Scientist: The target is the bacterial protein Bacteriocin-protection, YdeI or OmpD-Associated.

Target sequence: MPADLAGALALDPATAELWRGLTPLGRNEFVCWVEDAKKPETRQRRIRRTEEEMHEGKRRPCCWPGCKHRERTGR

Starting antibody Fv, with VH and VL each numbered sequentially: VH: QVQLQQPGAELVKPGASVKLSCKASGYTFTSLIMHWVKQRPGRGLEWIGRIDPKLGITAYNEKFKSKATLQVDKPSSTAYMQLSSLTSEDSAVYYCARDESERHAALGYWGQGTTLTVSS VL: QAVVTQESALTTSPGETVTLTCRSSTGDPEDLRDANWVQEKPDHLFTGLIGGTSIRFPGVPARFSGSLIGDKAALTITGGQTEDEAIYFCALDIRLQKVFGGGTKLTVL

Computed backbone of the complex, before any changes:
Amino acid sequence: MPADLAGALALDPATAELWRGLTPLGRNEFVCWVEDAKKPETRQRRIRRTEEEMHEGKRRPCCWPGCKHRERTGR
Amino acid sequence: QVQLQQPGAELVKPGASVKLSCKASGYTFTSLIMHWVKQRPGRGLEWIGRIDPKLGITAYNEKFKSKATLQVDKPSSTAYMQLSSLTSEDSAVYYCARDESERHAALGYWGQGTTLTVSS
Amino acid sequence: QAVVTQESALTTSPGETVTLTCRSSTGDPEDLRDANWVQEKPDHLFTGLIGGTSIRFPGVPARFSGSLIGDKAALTITGGQTEDEAIYFCALDIRLQKVFGGGTKLTVL
Repeated sequence: MPADLAGALALDPATAELWRGLTPLGRNEFVCWVEDAKKPETRQRRIRRTEEEMHEGKRRPCCWPGCKHRERTGR
Repeated sequence: QVQLQQPGAELVKPGASVKLSCKASGYTFTSLIMHWVKQRPGRGLEWIGRIDPKLGITAYNEKFKSKATLQVDKPSSTAYMQLSSLTSEDSAVYYCARDESERHAALGYWGQGTTLTVSS
Repeated sequence: QAVVTQESALTTSPGETVTLTCRSSTGDPEDLRDANWVQEKPDHLFTGLIGGTSIRFPGVPARFSGSLIGDKAALTITGGQTEDEAIYFCALDIRLQKVFGGGTKLTVL
């Protein structure tokens, strides 16, 4: 769990509850998506999008092919 | 087969409340988000809100925050929408619609709709 | 308040290819990342066609495809059929709100 994503998720109780409600695979996909960003601006956008997509009802990142290099543990 | 079963019609008086139902079958009820949508003739579709049936967490269109309340009953696999303080503007067809998948907040499967008539 | 704009009506013929479009008033490309397309047939029969801008739902005929064209989401019907006569709605997620377009009435003559 990267510290910047963890900090953003902790700011709002509703966001934190949505995150805890994901499966380990769902959490791993969001973490992997955020970490795959090459530029700081893209990383910050993906952190914001993680919060927004969960509030839109998504339990996985929309339209991303998925992680190839992280374990499916949600860490 | 995924099915979302709604009553066909409701007739209510102004000022009253009504609770519209949407019984889900053919999938695990708690696995996917349920949406509610309003359709008036010639006015297209309006998204009312959504509920996560696992967690009970809701989100509403701001226009409907004081009008609609979304709930679920997990044992019966039924979603509910209560509409309060009814006026003629609330006369419409109301649909429940389920997300198709966990990745797309997408209205994949729809109920047949309940026609609500608010009349004296 | 954000508005989602669609053609009000289009006419095509059996066997022809037709493209319906969907645009966000905000101009933000992120509004198009998860465009939804829904078909309404008579007697309030709604069927989801496309989500995630380009992903066909199970059971949707392959003649339906979703894409991006410039600043718009697009639904393309390749080799349209008479049963494709319907109203087609686009929905976008804008600022945590799901917003429908006004719908496109497709006539197949």

All structures and binding outcomes here are computed predictions, not measurements.

The first candidate is VH I33→F, in CDR-H1. How does it fare?

Colleague: It ranks higher and becomes the parent sequence. The isoleucine lies against target G57, while the phenylalanine covers both G57 and E56. VH L55 also gains contact with target E17. Glycine has no side chain and leaves its backbone exposed, so a broad, flat ring is plausibly a good cover for this spot.

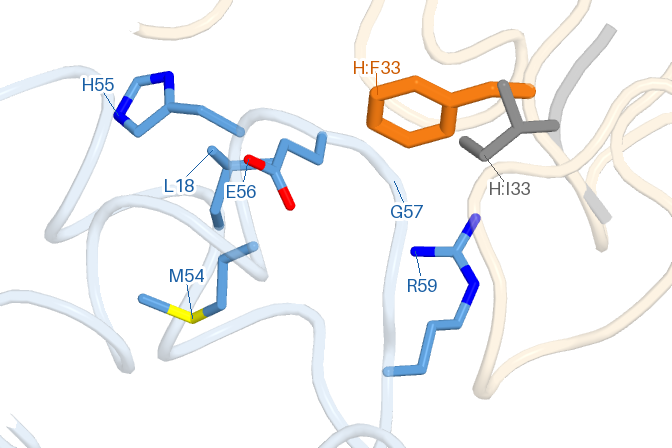
VH I33→F near target E56 and G57, with the old side chain in gray, the new one in orange and target residues in blue. Each close-up shows one of several predicted models, with close polar atoms joined by dashes; the text goes by what most predictions agree on, which may be fewer bonds.

Scientist: What about VH D52→F in CDR-H2, together with VH E102→D and R103→Y in CDR-H3?

Colleague: That candidate is a poorer predicted binder, so the parent sequence stays. VH 52 trades a salt bridge with target R59 for contact with L18. The shorter VH D102 keeps its backbone hydrogen bond to R59 but loses the salt bridge to R60. VH Y103 still rests on R60, without the arginine's bonds to target E29 and P61. VH T30, S31 and K54 lose hydrogen bonds too. The cumulative polar loss may be responsible, but no single swap can be blamed.

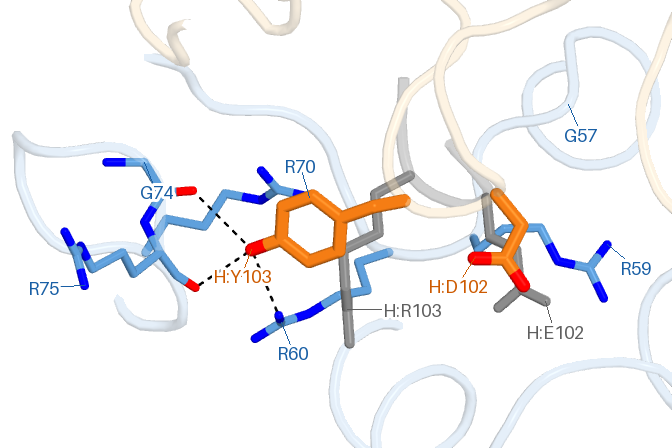
VH E102→D and R103→Y near target R59 and R60, with the old binder laid onto the new pose.

Scientist: And VH D99→N, in CDR-H3?

Colleague: This swap is predicted to be beneficial and is carried forward. The aspartate only grazes target E56 and G57, whereas the asparagine hydrogen-bonds to the backbone of E56. An amide can donate a hydrogen bond where a carboxylate cannot, and it removes a negative charge near a glutamate, which may explain the gain. VH F33 and R50 also make new contacts with target H55, though VH T30 loses its bond to R59.

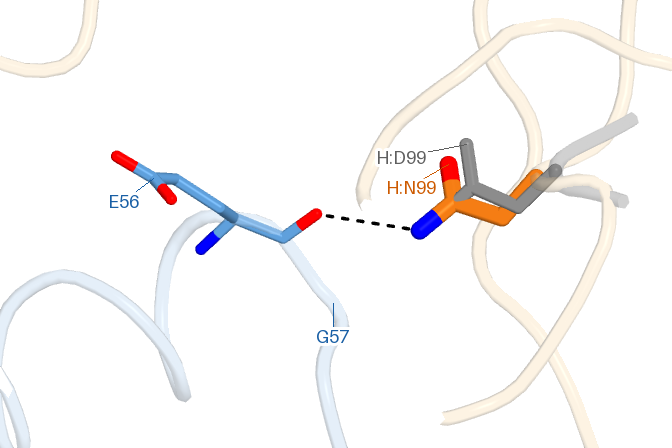
VH D99→N beside target E56 and G57.

Scientist: What does VL L96→R do in CDR-L3?

Colleague: It is predicted to be neutral, and the parent sequence keeps leucine. That leucine sits against target E52. The arginine instead forms salt bridges with D12 and E51 and lies along E51 and H55. The charges match, but exposed salt bridges often barely repay the cost of shedding water, which could be the case here.

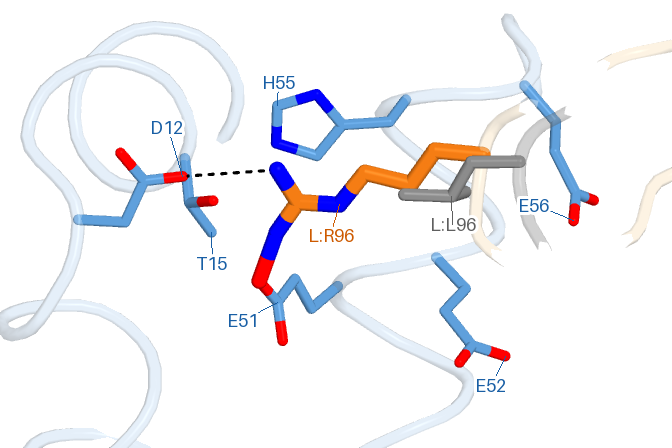
VL L96→R among target D12, E51, E52 and H55.

Scientist: How about VH H104→N, in CDR-H3?

Colleague: The ranking holds level, so it isn't adopted. The histidine brushes target K58 and C62, and the asparagine brushes only K58. Nearby, VH A105 gains contact with K58, while VH R50 loses a hydrogen bond to target H55. Neither side chain at VH 104 seems to contribute much directly.

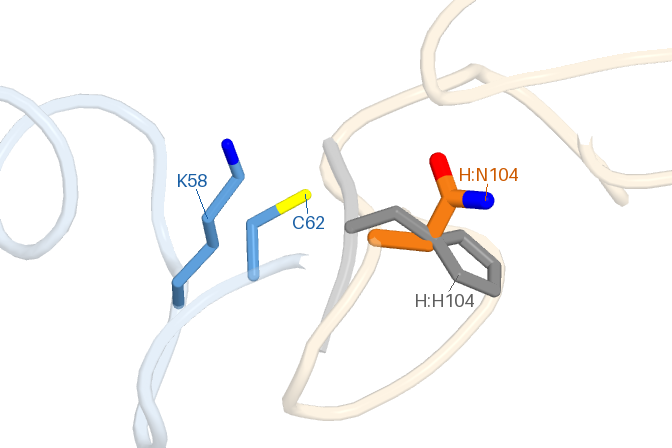
VH H104→N near target K58 and C62.

Scientist: Suppose the swap is VH R50→S, in CDR-H2.

Colleague: It is predicted to be harmless but no help, and arginine stays. The arginine lies against target H55 and hydrogen-bonds to its backbone and side chain, while serine scarcely reaches it. VH F33 loses touch with H55 as well. VL R33 gains a salt bridge to target E53, which might compensate, but the contacts don't clearly explain the tolerance.

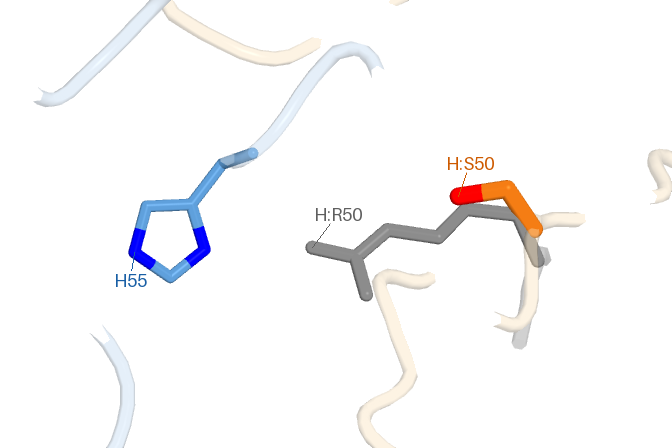
VH R50→S beside target H55.

Scientist: What happens with VH R103→Y on its own?

Colleague: Alone it is predicted to be neutral, leaving the parent sequence unchanged. The tyrosine keeps contact with target R60 but gives up the salt bridge to E29 and the hydrogen bond to the P61 backbone. It also removes a positive charge beside R60, so lost attraction and relieved repulsion may cancel. This swap by itself probably doesn't account for the earlier triple's decline.

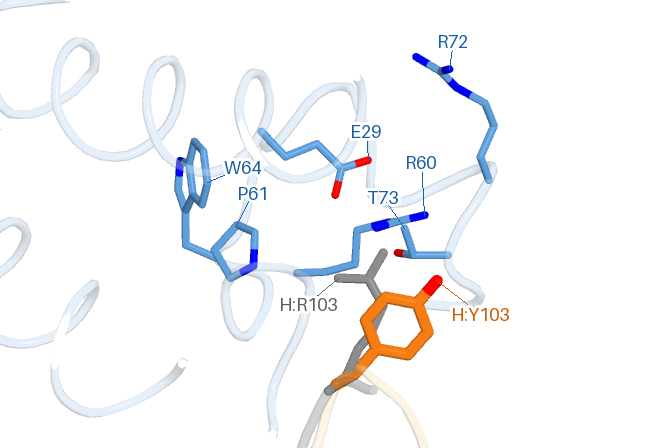
VH R103→Y near target E29, R60 and P61.

Scientist: And VH D52→S?

Colleague: It ranks alongside the parent sequence and isn't kept. The salt bridge to target R59 disappears, and serine finds no lasting partner. VH S31 loses its backbone bond to R59, and VH K54 now sits near that like charge. The contacts don't explain why this costs nothing, but they suggest that losing this bridge was not enough to lower the triple either.

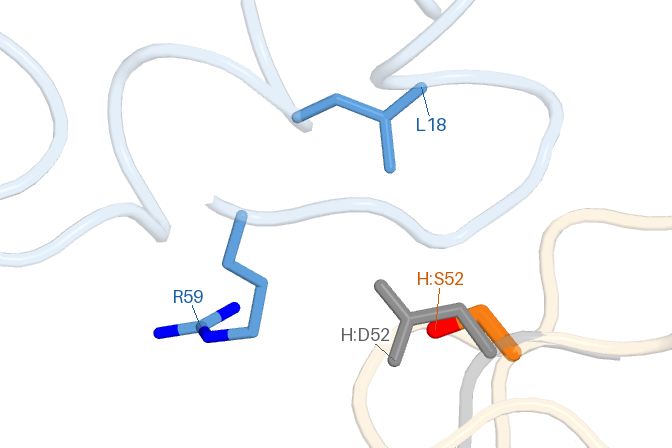
VH D52→S near target L18 and R59.

Scientist: Further along CDR-H2, how does VH L55→A do?

Colleague: Predicted binding is about the same, so leucine remains. It rests on E17 and L18 in a target helix, whereas alanine just skims E17. VH D52 picks up contact with L18, perhaps replacing part of what is lost. Bulk at VH 55 appears optional.

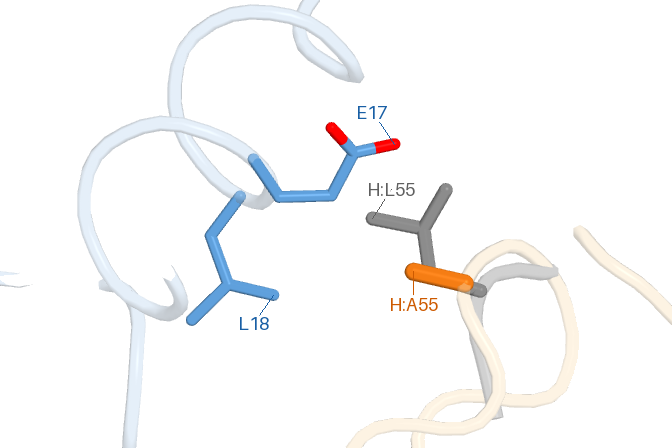
VH L55→A beside target E17 and L18.

Scientist: What if VH H104→N and VL L96→R are combined with VL R33→W, in CDR-L1?

Colleague: The combination outperforms in silico, and all three swaps enter the parent sequence. VL R33 had a salt bridge with target E56, but lay against R49 and near K58, both positive like itself. The tryptophan rests on target R45 and R75 instead. VL R96 again pairs with D12 and E51, and VH N104 only grazes K58. VH T30 regains its backbone bond to R59, which VH F33 now touches too.

Scientist: Can the gain be assigned to one swap?

Colleague: Not firmly. Tryptophan is a plausible source, since it removes charge repulsion and aromatic rings pair well with arginine, and the other two swaps are neutral singly. But it never appears alone, so the effect could depend on the combination.

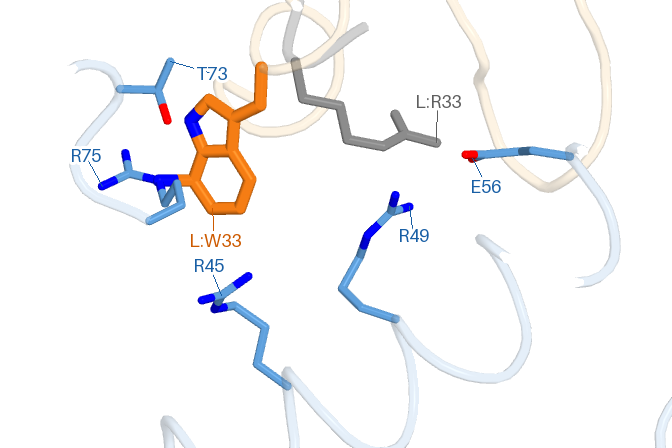
VL R33→W among target R45, R49, E56 and R75.

Scientist: What comes of VH I57→L, in CDR-H2?

Colleague: It ranks neither higher nor lower, and isoleucine is retained. Both side chains lie on target E17 and L18. Elsewhere, VH F33 reaches L18 and VH R50 loses a hydrogen bond to H55. This patch seems to accept either shape of greasy side chain.

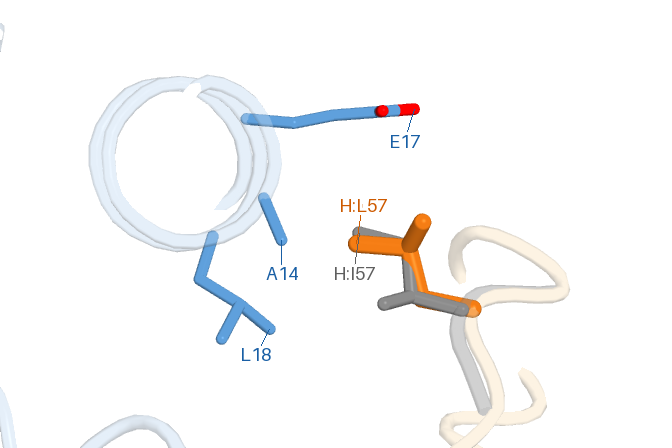
VH I57→L near target A14, E17 and L18.

Scientist: And VH F33→V?

Colleague: That one is predicted to be deleterious, so phenylalanine stays. The ring spans target H55, E56, G57 and R59, while valine reaches only G57. VH R50 also loses a hydrogen bond to H55, and VL R96 its salt bridge to D12. Valine and isoleucine both rank below phenylalanine in their comparisons, which suggests that smaller, branched side chains leave too much of this surface uncovered.

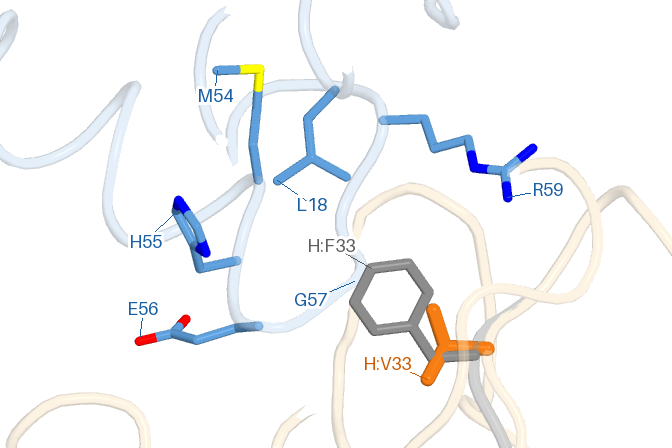
VH F33→V against target H55, E56, G57 and R59.

Scientist: In CDR-L2, what is the effect of VL S54→E?

Colleague: The swap is predicted to be neutral and is left out. Serine is in faint contact with target H69 and R72, and glutamate only with P65. No salt bridge to R72 forms, so the added charge apparently has little to work with at this edge of the interface.

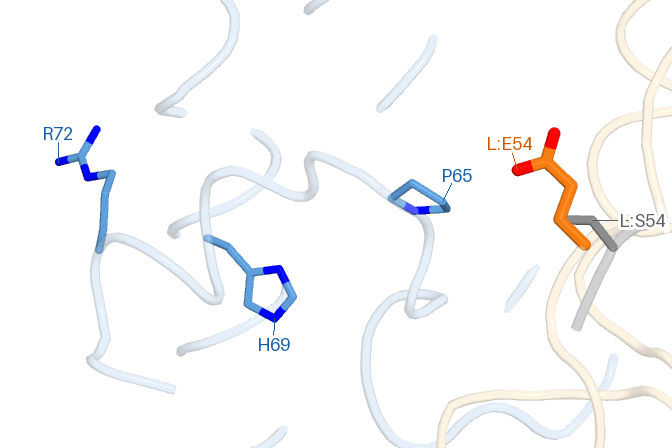
VL S54→E near target P65, H69 and R72.

Scientist: How does VL D34→T, in CDR-L1, compare?

Colleague: It ranks about even, and the parent sequence keeps aspartate. That residue forms a salt bridge with target K58 but also sits near the negative E56. Threonine just brushes R49 and E56. Removing the charge takes away both an attraction and a repulsion, which may balance.

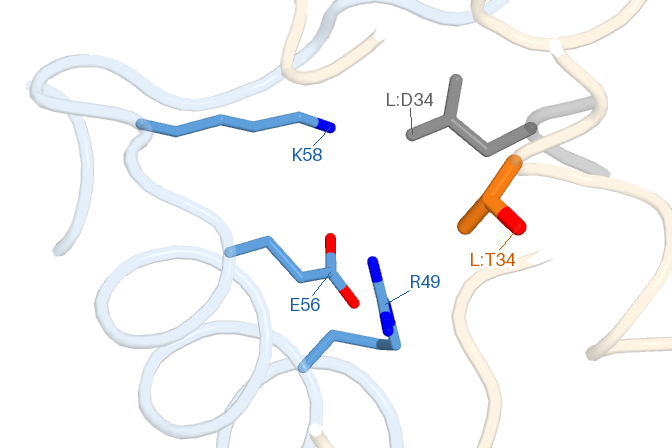
VL D34→T among target R49, E56 and K58.

Scientist: What about VL R96→A?

Colleague: It is predicted to be harmless, with no gain, so arginine is kept. Alanine retains contact with target H55 but loses the salt bridges to D12 and E51. Since arginine also ties with leucine, those bridges seem to add little, and they are unlikely to be what sustains the gain from the combination with VL W33.

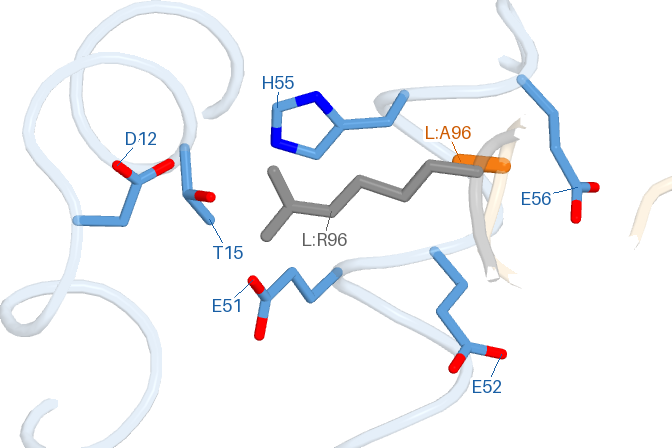
VL R96→A near target D12, E51 and H55.

Scientist: And VL I55→E, in CDR-L2?

Colleague: The prediction shows no clear change, and the swap isn't taken up. Isoleucine leans on target H69, while glutamate makes no persistent contact, even with R72 nearby. VH F33 also loses touch with R59. The contact with H69 looks peripheral.

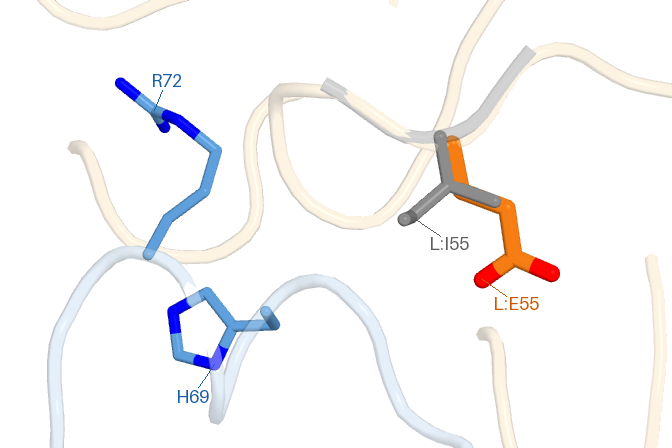
VL I55→E near target H69 and R72.

Scientist: Which design is best overall?

Colleague: The one carrying VH I33→F, D99→N and H104→N with VL R33→W and L96→R. It ranks far higher than the starting design, and its interface is predicted with confidence.

Final sequence: VH: QVQLQQPGAELVKPGASVKLSCKASGYTFTSLFMHWVKQRPGRGLEWIGRIDPKLGITAYNEKFKSKATLQVDKPSSTAYMQLSSLTSEDSAVYYCARNESERNAALGYWGQGTTLTVSS VL: QAVVTQESALTTSPGETVTLTCRSSTGDPEDLWDANWVQEKPDHLFTGLIGGTSIRFPGVPARFSGSLIGDKAALTITGGQTEDEAIYFCALDIRRQKVFGGGTKLTVL

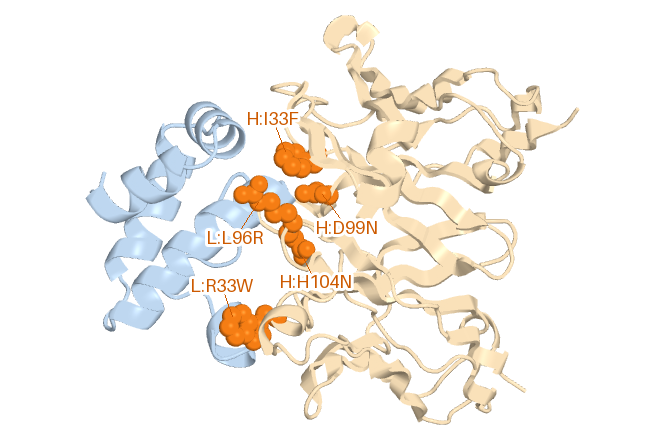
The whole final complex, with the target in pale blue, the binder in pale orange and side chains that differ from the start as orange spheres.

Scientist: So what does this target want from a binder?

Colleague: The predictions favor close coverage of the target stretch from H55 to R60. The best-supported choices are an aromatic ring at VH 33, lying over G57 and its neighbors, and a neutral amide at VH 99, bonding to the E56 backbone. Backbone hydrogen bonds from VH T30, S31 and E102 hold target R59, and the E102 side chain pairs with R60. With less certainty, the predictions favor tryptophan at VL 33, against target R45 and R75.

Other positions look permissive. VH 55 and 57 meet target E17 and L18 with nonpolar side chains, and VH 50, 52 and 103 and VL 34 and 96 can each give up their charge singly. Adding glutamate at VL 54 or 55 brings no predicted gain.

The predictions argue against a smaller, branched residue at VH 33, an acid at VH 99, and probably arginine at VL 33. They also caution against removing the polar contacts of VH 52, 102 and 103 around target R59 and R60 all at once.